A glutamate juts from a loop on the target, a TsaA-like domain-containing protein, and in the starting antibody Fv it sat among light-chain serine and tyrosine hydroxyls. Nearby, a proline and alanines offered nonpolar surface, while strands bearing more acidic side chains faced the heavy chain. Every structure and binding outcome here is a prediction, with no measurement behind it.

Target: MSITMTPIGTVHGGRDAPEDDDWGRSRARIDLDPARFDAEALAGLDAFSHVEVIYVFDRVGDDQIVSGARHPRGNTAWPKVGIFAQRGKNRPNRIGVTVCDIVSVEGLSLEVQGLDAIDGTPVLYLKPVMAGFAPRGAHREPDWAREIMKNYW

Starting Fv: VH: QVQLLESGGKLVKPGGSLRLSCAASGFTFSKHSMIWIRQAPGKGLEWISYIYRFPGYAIYADSLMGRFTISRDNAKNSLYLQMNSLRTEDTAVYYCARAGKVKTKAGFTAYRFDHWGQGTLVTVSS VL: DIVMTQSPLSLPVTPGEPASISCRSSQSLLGSSGTRYLEWYLQKPGQSPQLLIYLGSNRASGVPDRFSGSGSGTDFTLKISRVEAEDAGVYYCMQHLKFPYTFGGGTKVEIK

Numbering runs sequentially along each chain, without an antibody scheme. The loop glutamate is target Glu40. Across the site, heavy-chain Arg53 and Lys101 formed salt bridges with target Glu106.

## Round 1: An aromatic hydroxyl

The first mutations were heavy-chain Tyr52→Phe and light-chain Lys98→Arg. The tyrosine had rested against target Gly107 and Ser109 and hydrogen-bonded to the Leu108 backbone, while the lysine lay against target Asp38.

For the binder carrying both, predicted association was favored over the starting design, making it the current lead. Phe52 now touched target Pro34 and Leu108, and Arg98 stayed on Asp38. Heavy-chain Tyr57 took over the Leu108 hydrogen bond and gained contact with Pro34, and heavy-chain Ile59 reached target Ala35. This repacking may have more than repaid the lost hydroxyl, though neither mutation was tested alone.

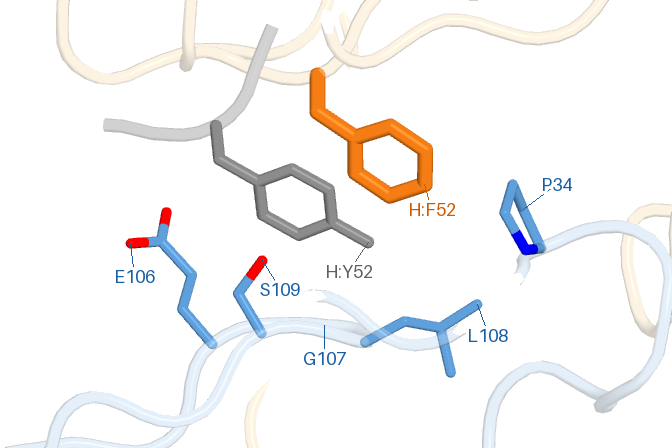
Heavy-chain Tyr52→Phe, with the old side chain gray, the new one orange, and target Pro34 and Glu106 through Ser109 blue. Only one of the repeated predictions is pictured each time, with dashes for its possible hydrogen bonds; the description keeps to bonds found in a majority of the models.

## Round 2: A larger ring

Heavy-chain Tyr57→Trp came with light-chain Gly31→Ser and Arg98→Lys. Tyr57 had touched target Asp31 and Pro34 and hydrogen-bonded to the Leu32 and Leu108 backbones. Gly31 grazed target Glu40, and Arg98 met Asp38.

With these in the binder, predicted affinity fell sharply. No reliable bound arrangement emerged, so there were no new contacts to inspect. Tryptophan may have been unable to reproduce the tyrosine's hydrogen bonds.

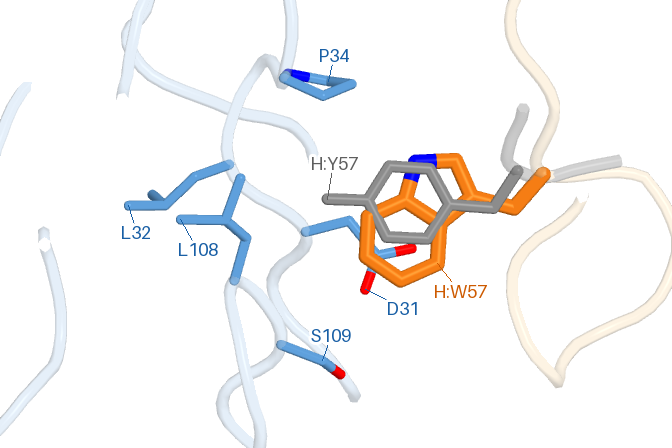
Heavy-chain Tyr57→Trp beside target Asp31, Leu32, Pro34 and Leu108.

## Round 3: Arginines and a proline

This round combined heavy-chain Arg53→Tyr, Pro55→Leu and Arg112→Tyr. Only Arg53 had a steady partner, through its salt bridge to target Glu106.

The variant's computed affinity dropped far below the current lead's, and its placement was uncertain. Removing positive charge opposite an acidic surface could have contributed, but the cause was not isolated.

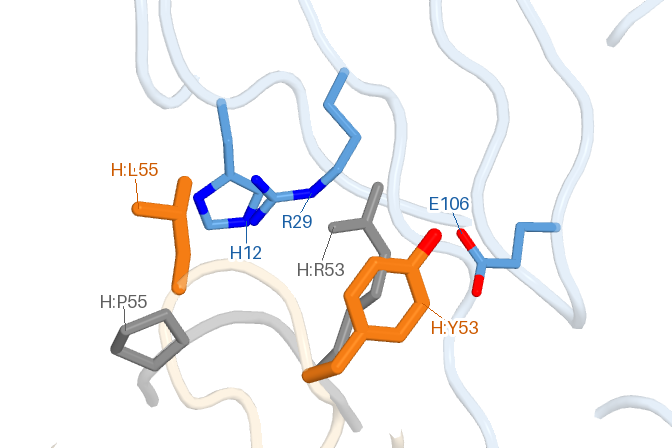
Heavy-chain Arg53→Tyr and Pro55→Leu, overlaid on the earlier pose near target His12, Arg29 and Glu106.

## Round 4: Charge and bulk

Heavy-chain Lys31→Phe and Tyr57→Asp joined light-chain Ser33→Tyr. Lys31 had brushed target Glu106, Tyr57 held the target backbone, and Ser33 hydrogen-bonded to target Glu40.

The predicted consequence was greatly weakened binding, without a dependable structure. Aspartate may have been repelled by target Asp31, and tyrosine may have crowded Glu40.

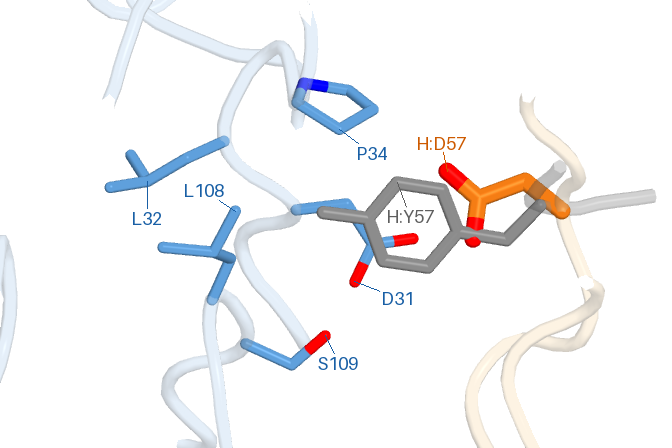
Heavy-chain Tyr57→Asp, overlaid on the earlier pose near target Asp31, Leu32 and Pro34.

## Round 5: Both CDR3 loops

Heavy-chain Tyr111→Lys changed a residue that skimmed target Glu106 and Gly107, and light-chain Arg98→Trp changed one resting on target Asp38.

For this pair, modelled association was strongly disfavored relative to the current lead. The contacts could not be resolved, but a bulky, neutral indole plausibly suited Asp38 less than a flexible, positive side chain did.

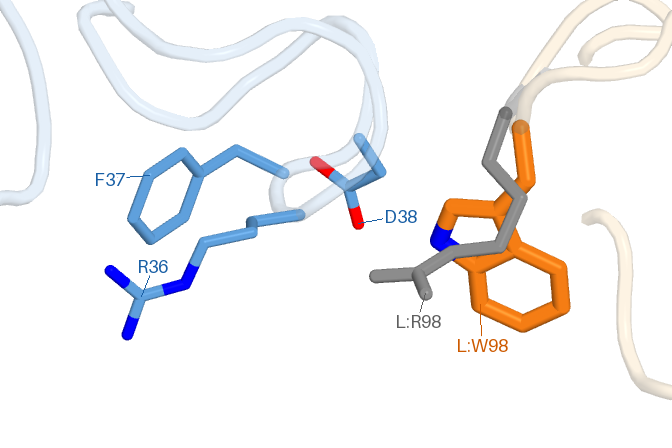
Light-chain Arg98→Trp, overlaid on the earlier pose near target Arg36, Phe37 and Asp38.

## Round 6: Within chemical families

Next came heavy-chain Arg53→Lys, Tyr57→Trp and Tyr111→Phe. On the target, the old residues had respectively paired with Glu106, bonded to the Leu32 and Leu108 backbones, and lightly touched Glu106 and Gly107.

When these went in, expected affinity fell steeply and no clear binding geometry remained. Keeping charge and aromatic character was not enough. The tryptophan, shared with round 2, was a reasonable suspect.

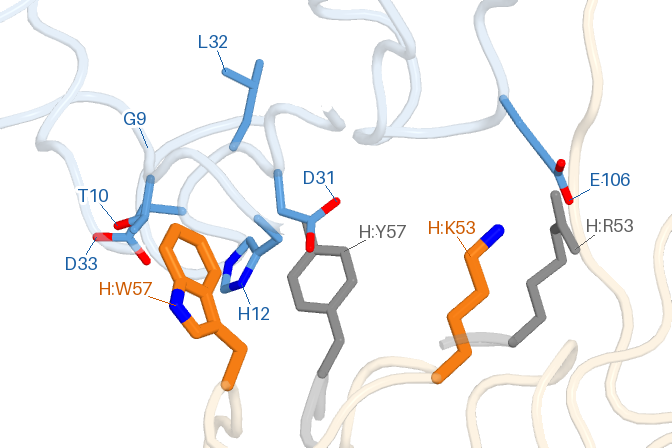
Heavy-chain Tyr57→Trp and Arg53→Lys near target His12, Asp31, Leu32 and Glu106.

## Round 7: Aromatic to polar

Heavy-chain Tyr57→Ser and Phe108→Asn accompanied light-chain Tyr37→Arg. Tyr57 had lain against target Asp31 and Pro34, and Phe108 against Glu40 and Ala43. Tyr37 covered target Ala39 and hydrogen-bonded to Glu40.

This variant's predicted affinity was far lower than the current lead's. No trustworthy complex formed, perhaps because removing the rings stripped packing surface from several parts of the interface.

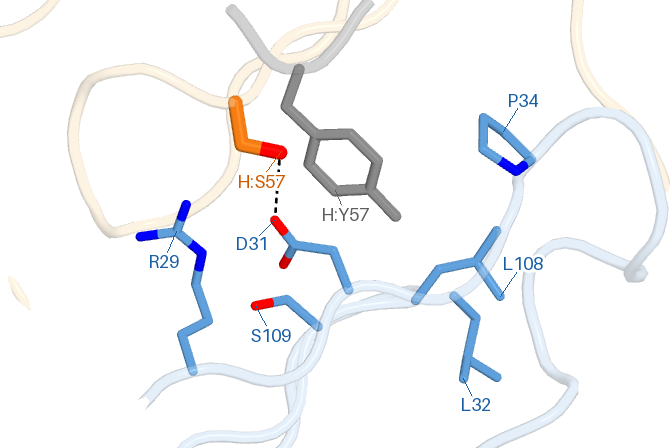
Heavy-chain Tyr57→Ser beside target Asp31, Leu32, Pro34 and Leu108.

## Round 8: Moving tyrosines

The mutations were heavy-chain Tyr111→Asn and light-chain Tyr37→Pro and Phe99→Tyr. Tyr111 had just reached target Glu106 and Gly107, Tyr37 engaged Ala39 and Glu40, and Phe99 leaned on Pro34.

The computed result was much weaker binding, with no settled orientation. Proline cannot donate a hydrogen bond to Glu40 and might also have distorted the light-chain loop.

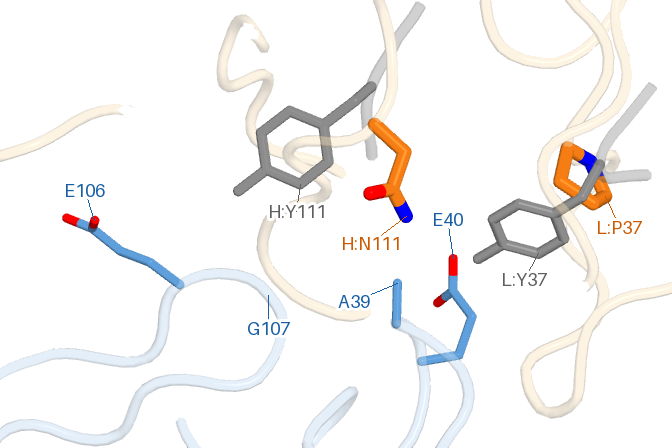
Light-chain Tyr37→Pro and heavy-chain Tyr111→Asn with target Ala39, Glu40, Glu106 and Gly107.

## Round 9: Asparagines

Heavy-chain Tyr57→Asn, Lys101→Asn and Tyr111→Asn replaced the backbone-binding tyrosine, a salt-bridge partner of target Glu106, and a marginal neighbor of that glutamate.

For this binder, predicted association was heavily disfavored against the current lead, and the interface was undefined. Asparagine can hydrogen-bond, but its shorter reach and lack of charge probably made it a poor substitute.

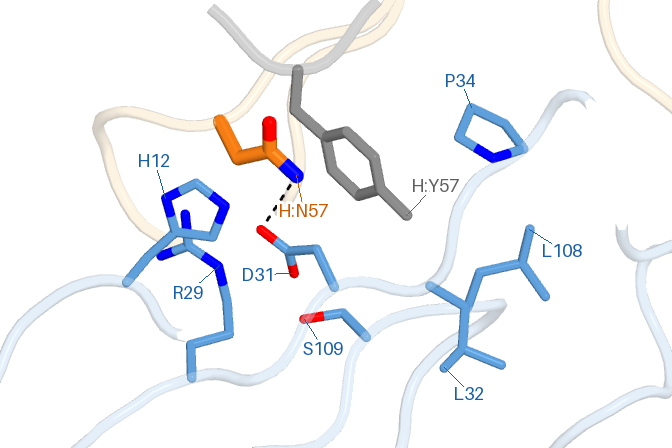
Heavy-chain Tyr57→Asn beside target Asp31, Leu32, Pro34 and Leu108.

## Round 10: Shape and charge reversal

Heavy-chain Ile59→Leu and Phe108→Tyr came with light-chain Arg98→Glu. Ile59 had contacted target Pro34 and Ala35, Phe108 covered Glu40 and Ala43, and Arg98 adjoined Asp38.

Once these were introduced, modelled affinity plunged, leaving no credible pose. Repulsion between the new glutamate and Asp38 was a likely contributor, although the subtler mutations could also have mattered.

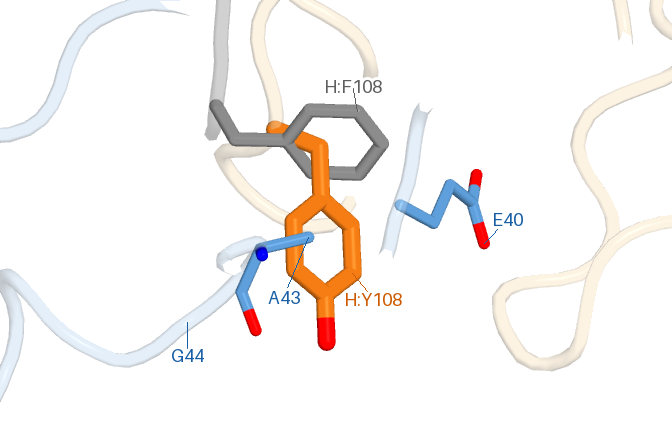
Heavy-chain Phe108→Tyr, overlaid on the earlier pose near target Glu40, Ala43 and Gly44.

## Round 11: Basic side chains

Heavy-chain Tyr57→Arg altered the ring beside target Asp31, while light-chain Ser33→Lys and Tyr37→His altered hydrogen-bond donors to target Glu40.

The variant's expected affinity decreased greatly relative to the current lead, and it could not be placed reliably. Complementary charge apparently could not replace the fit of the original side chains.

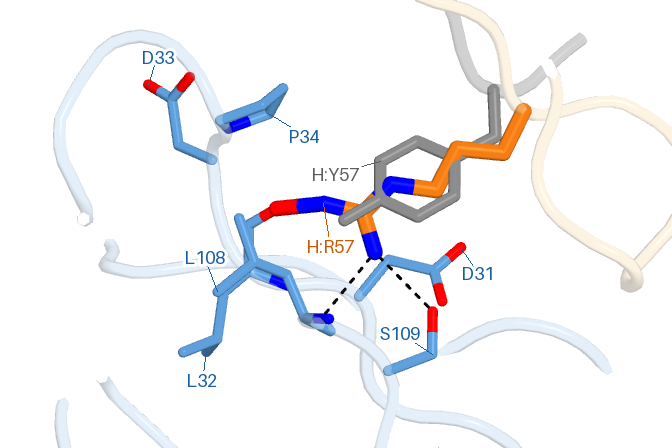
Heavy-chain Tyr57→Arg beside target Asp31, Leu32, Asp33 and Pro34.

## Round 12: Familiar mutations regrouped

Heavy-chain Arg53→Tyr and Pro55→Leu returned, now with light-chain Gly31→Ser. Arg53 had paired with target Glu106, Pro55 lacked a steady partner, and Gly31 only grazed target Glu40.

The predicted consequence was strengthened binding, and this became the current lead. Ser31 hydrogen-bonded to Glu40. Tyr53 traded the salt bridge for a backbone hydrogen bond to Glu106. Leu55 bonded through its backbone to target Arg29 and Glu106, nestling against them and Ser109, Leu110 and Glu111. Heavy-chain Phe52 shifted from target Pro34 and Leu108 to Glu106 and Gly107, and heavy-chain Phe54 from target Arg29 to Ser104.

Replacing proline frees a backbone NH, which may have helped the loop settle onto the strands. Yet round 3 included the same heavy-chain pair, so the difference lay in adding Ser31, retaining heavy-chain Arg112, or both.

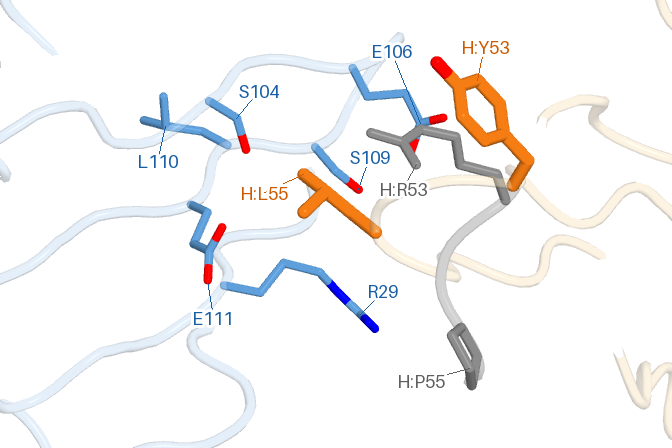
Heavy-chain Pro55→Leu and Arg53→Tyr near target Arg29, Glu106 and Ser109 through Glu111, with the old binder overlaid on the new pose.

## Round 13: Histidines and a glycine

Heavy-chain Phe54→His and Gly56→Phe joined light-chain Tyr37→His. Phe54 had touched target Ser104 and bonded through its backbone to Glu106. Gly56 brushed target Arg29 and Glu106, and Tyr37 held Glu40.

For this combination, computed association was far less favorable than for the current lead, with no convincing complex. The loop may have needed glycine's flexibility, or the light-chain histidine may have fallen short of Glu40.

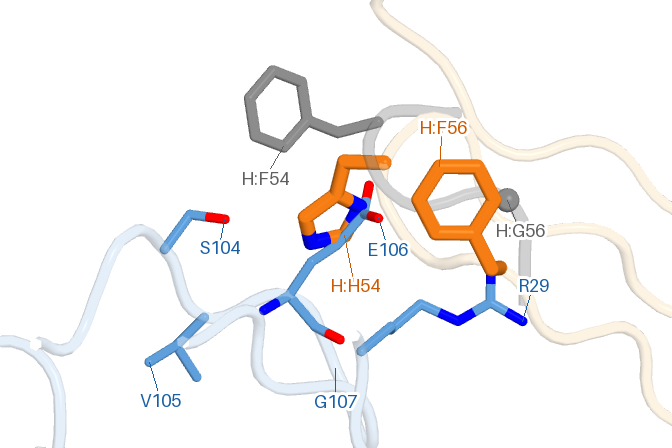
Heavy-chain Phe54→His and Gly56→Phe, overlaid on the earlier pose near target Arg29, Ser104 and Glu106.

## Round 14: Trimming side chains

Heavy-chain Tyr53→Val and Tyr57→Phe came with light-chain Leu97→Ala. Tyr53's backbone had bonded to target Glu106. Tyr57 lay against target Asp31, Leu108 and Ser109 while bonding to the Leu32 backbone. Leu97 touched target Asp38 and shared a backbone hydrogen bond with Ala39.

With these installed, predicted affinity fell a long way and the pose became uncertain. Losing the Tyr57 hydroxyl was one plausible cause, and reduced packing from the smaller residues another.

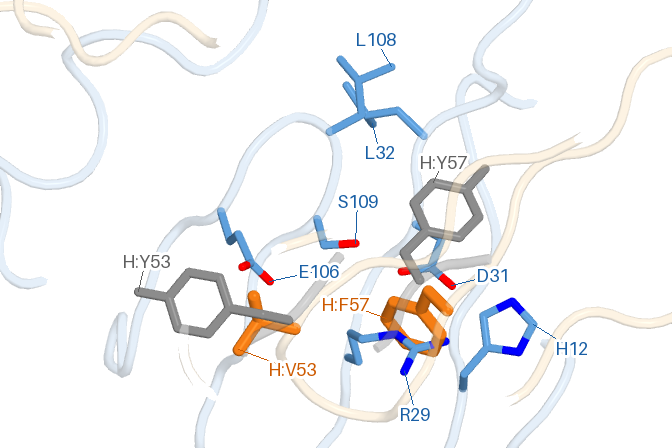
Heavy-chain Tyr57→Phe and Tyr53→Val, overlaid on the earlier pose near target Asp31, Leu32 and Glu106.

## Round 15: Redistributing rings and charge

This round made heavy-chain Tyr53→Trp, Phe54→Lys and Arg112→Tyr. Tyr53 and Phe54 had bonded through their backbones to target Glu106, with Phe54 also touching Ser104. Arg112 had no lasting contact.

The variant's modelled affinity increased over the current lead's, and all three mutations were kept. The backbone bonds persisted, Lys54 lay against Glu106, and light-chain Arg98 gained contact with target Phe37. Lysine's charge may have suited the acidic surroundings, although it formed no salt bridge. Tyr112 had no steady target partner, so contacts did not explain its role.

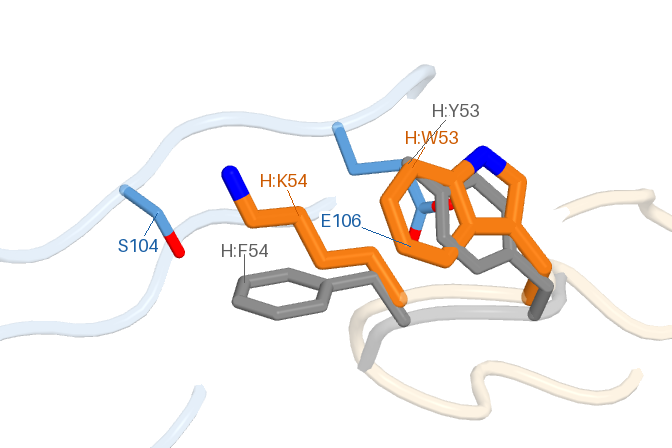
Heavy-chain Phe54→Lys and Tyr53→Trp with target Ser104 and Glu106.

## What the target wants

The round 15 design was the best overall, predicted to bind far better than the start and with a confidently modelled interface. It carried heavy-chain Tyr52→Phe, Arg53→Trp, Phe54→Lys, Pro55→Leu and Arg112→Tyr, plus light-chain Gly31→Ser and Lys98→Arg.

Final Fv: VH: QVQLLESGGKLVKPGGSLRLSCAASGFTFSKHSMIWIRQAPGKGLEWISYIFWKLGYAIYADSLMGRFTISRDNAKNSLYLQMNSLRTEDTAVYYCARAGKVKTKAGFTAYYFDHWGQGTLVTVSS VL: DIVMTQSPLSLPVTPGEPASISCRSSQSLLSSSGTRYLEWYLQKPGQSPQLLIYLGSNRASGVPDRFSGSGSGTDFTLKISRVEAEDAGVYYCMQHLRFPYTFGGGTKVEIK

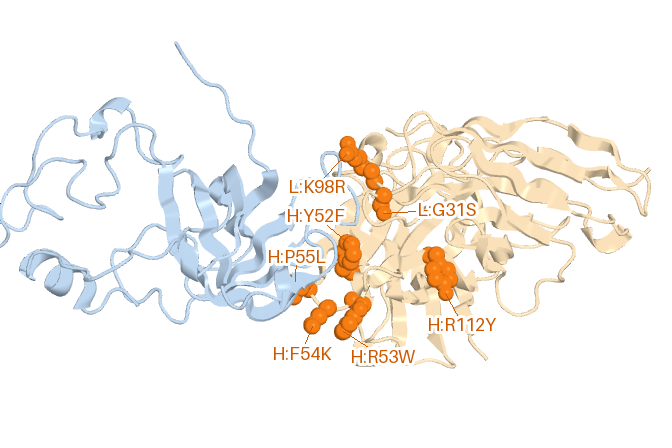
The final complex, with the target pale blue, the binder pale orange, and side chains that differ from the start as orange spheres.

Around target Glu40, the predictions favor neutral hydroxyl donors at light-chain Ser31, Ser33 and Tyr37, with heavy-chain Phe108 packed alongside. Target Asp38 is best served by a positive partner, light-chain Arg98, which formed a salt bridge in the final model. Nonpolar side chains complete this region, with light-chain Leu97 on Asp38, and light-chain Phe99 and heavy-chain Ile59 on target Pro34.

Along the strands, the predictions favor heavy-chain residues 53 to 55 offering their backbone to target Glu106, supported by packing from Phe52 and Leu55. They also favor keeping heavy-chain Tyr57, with both its ring and its hydrogen bond to the target Leu32 backbone.

The models argue against placing acids beside target Asp31 or Asp38, enlarging light-chain Ser33, or replacing heavy-chain Tyr57 or light-chain Tyr37. Variants lacking heavy-chain Tyr111 also fared poorly, which its faint contacts did not explain. These preferences are inferences from grouped mutations, and context mattered, since several mutations in the final design first appeared in combinations predicted to bind much worse.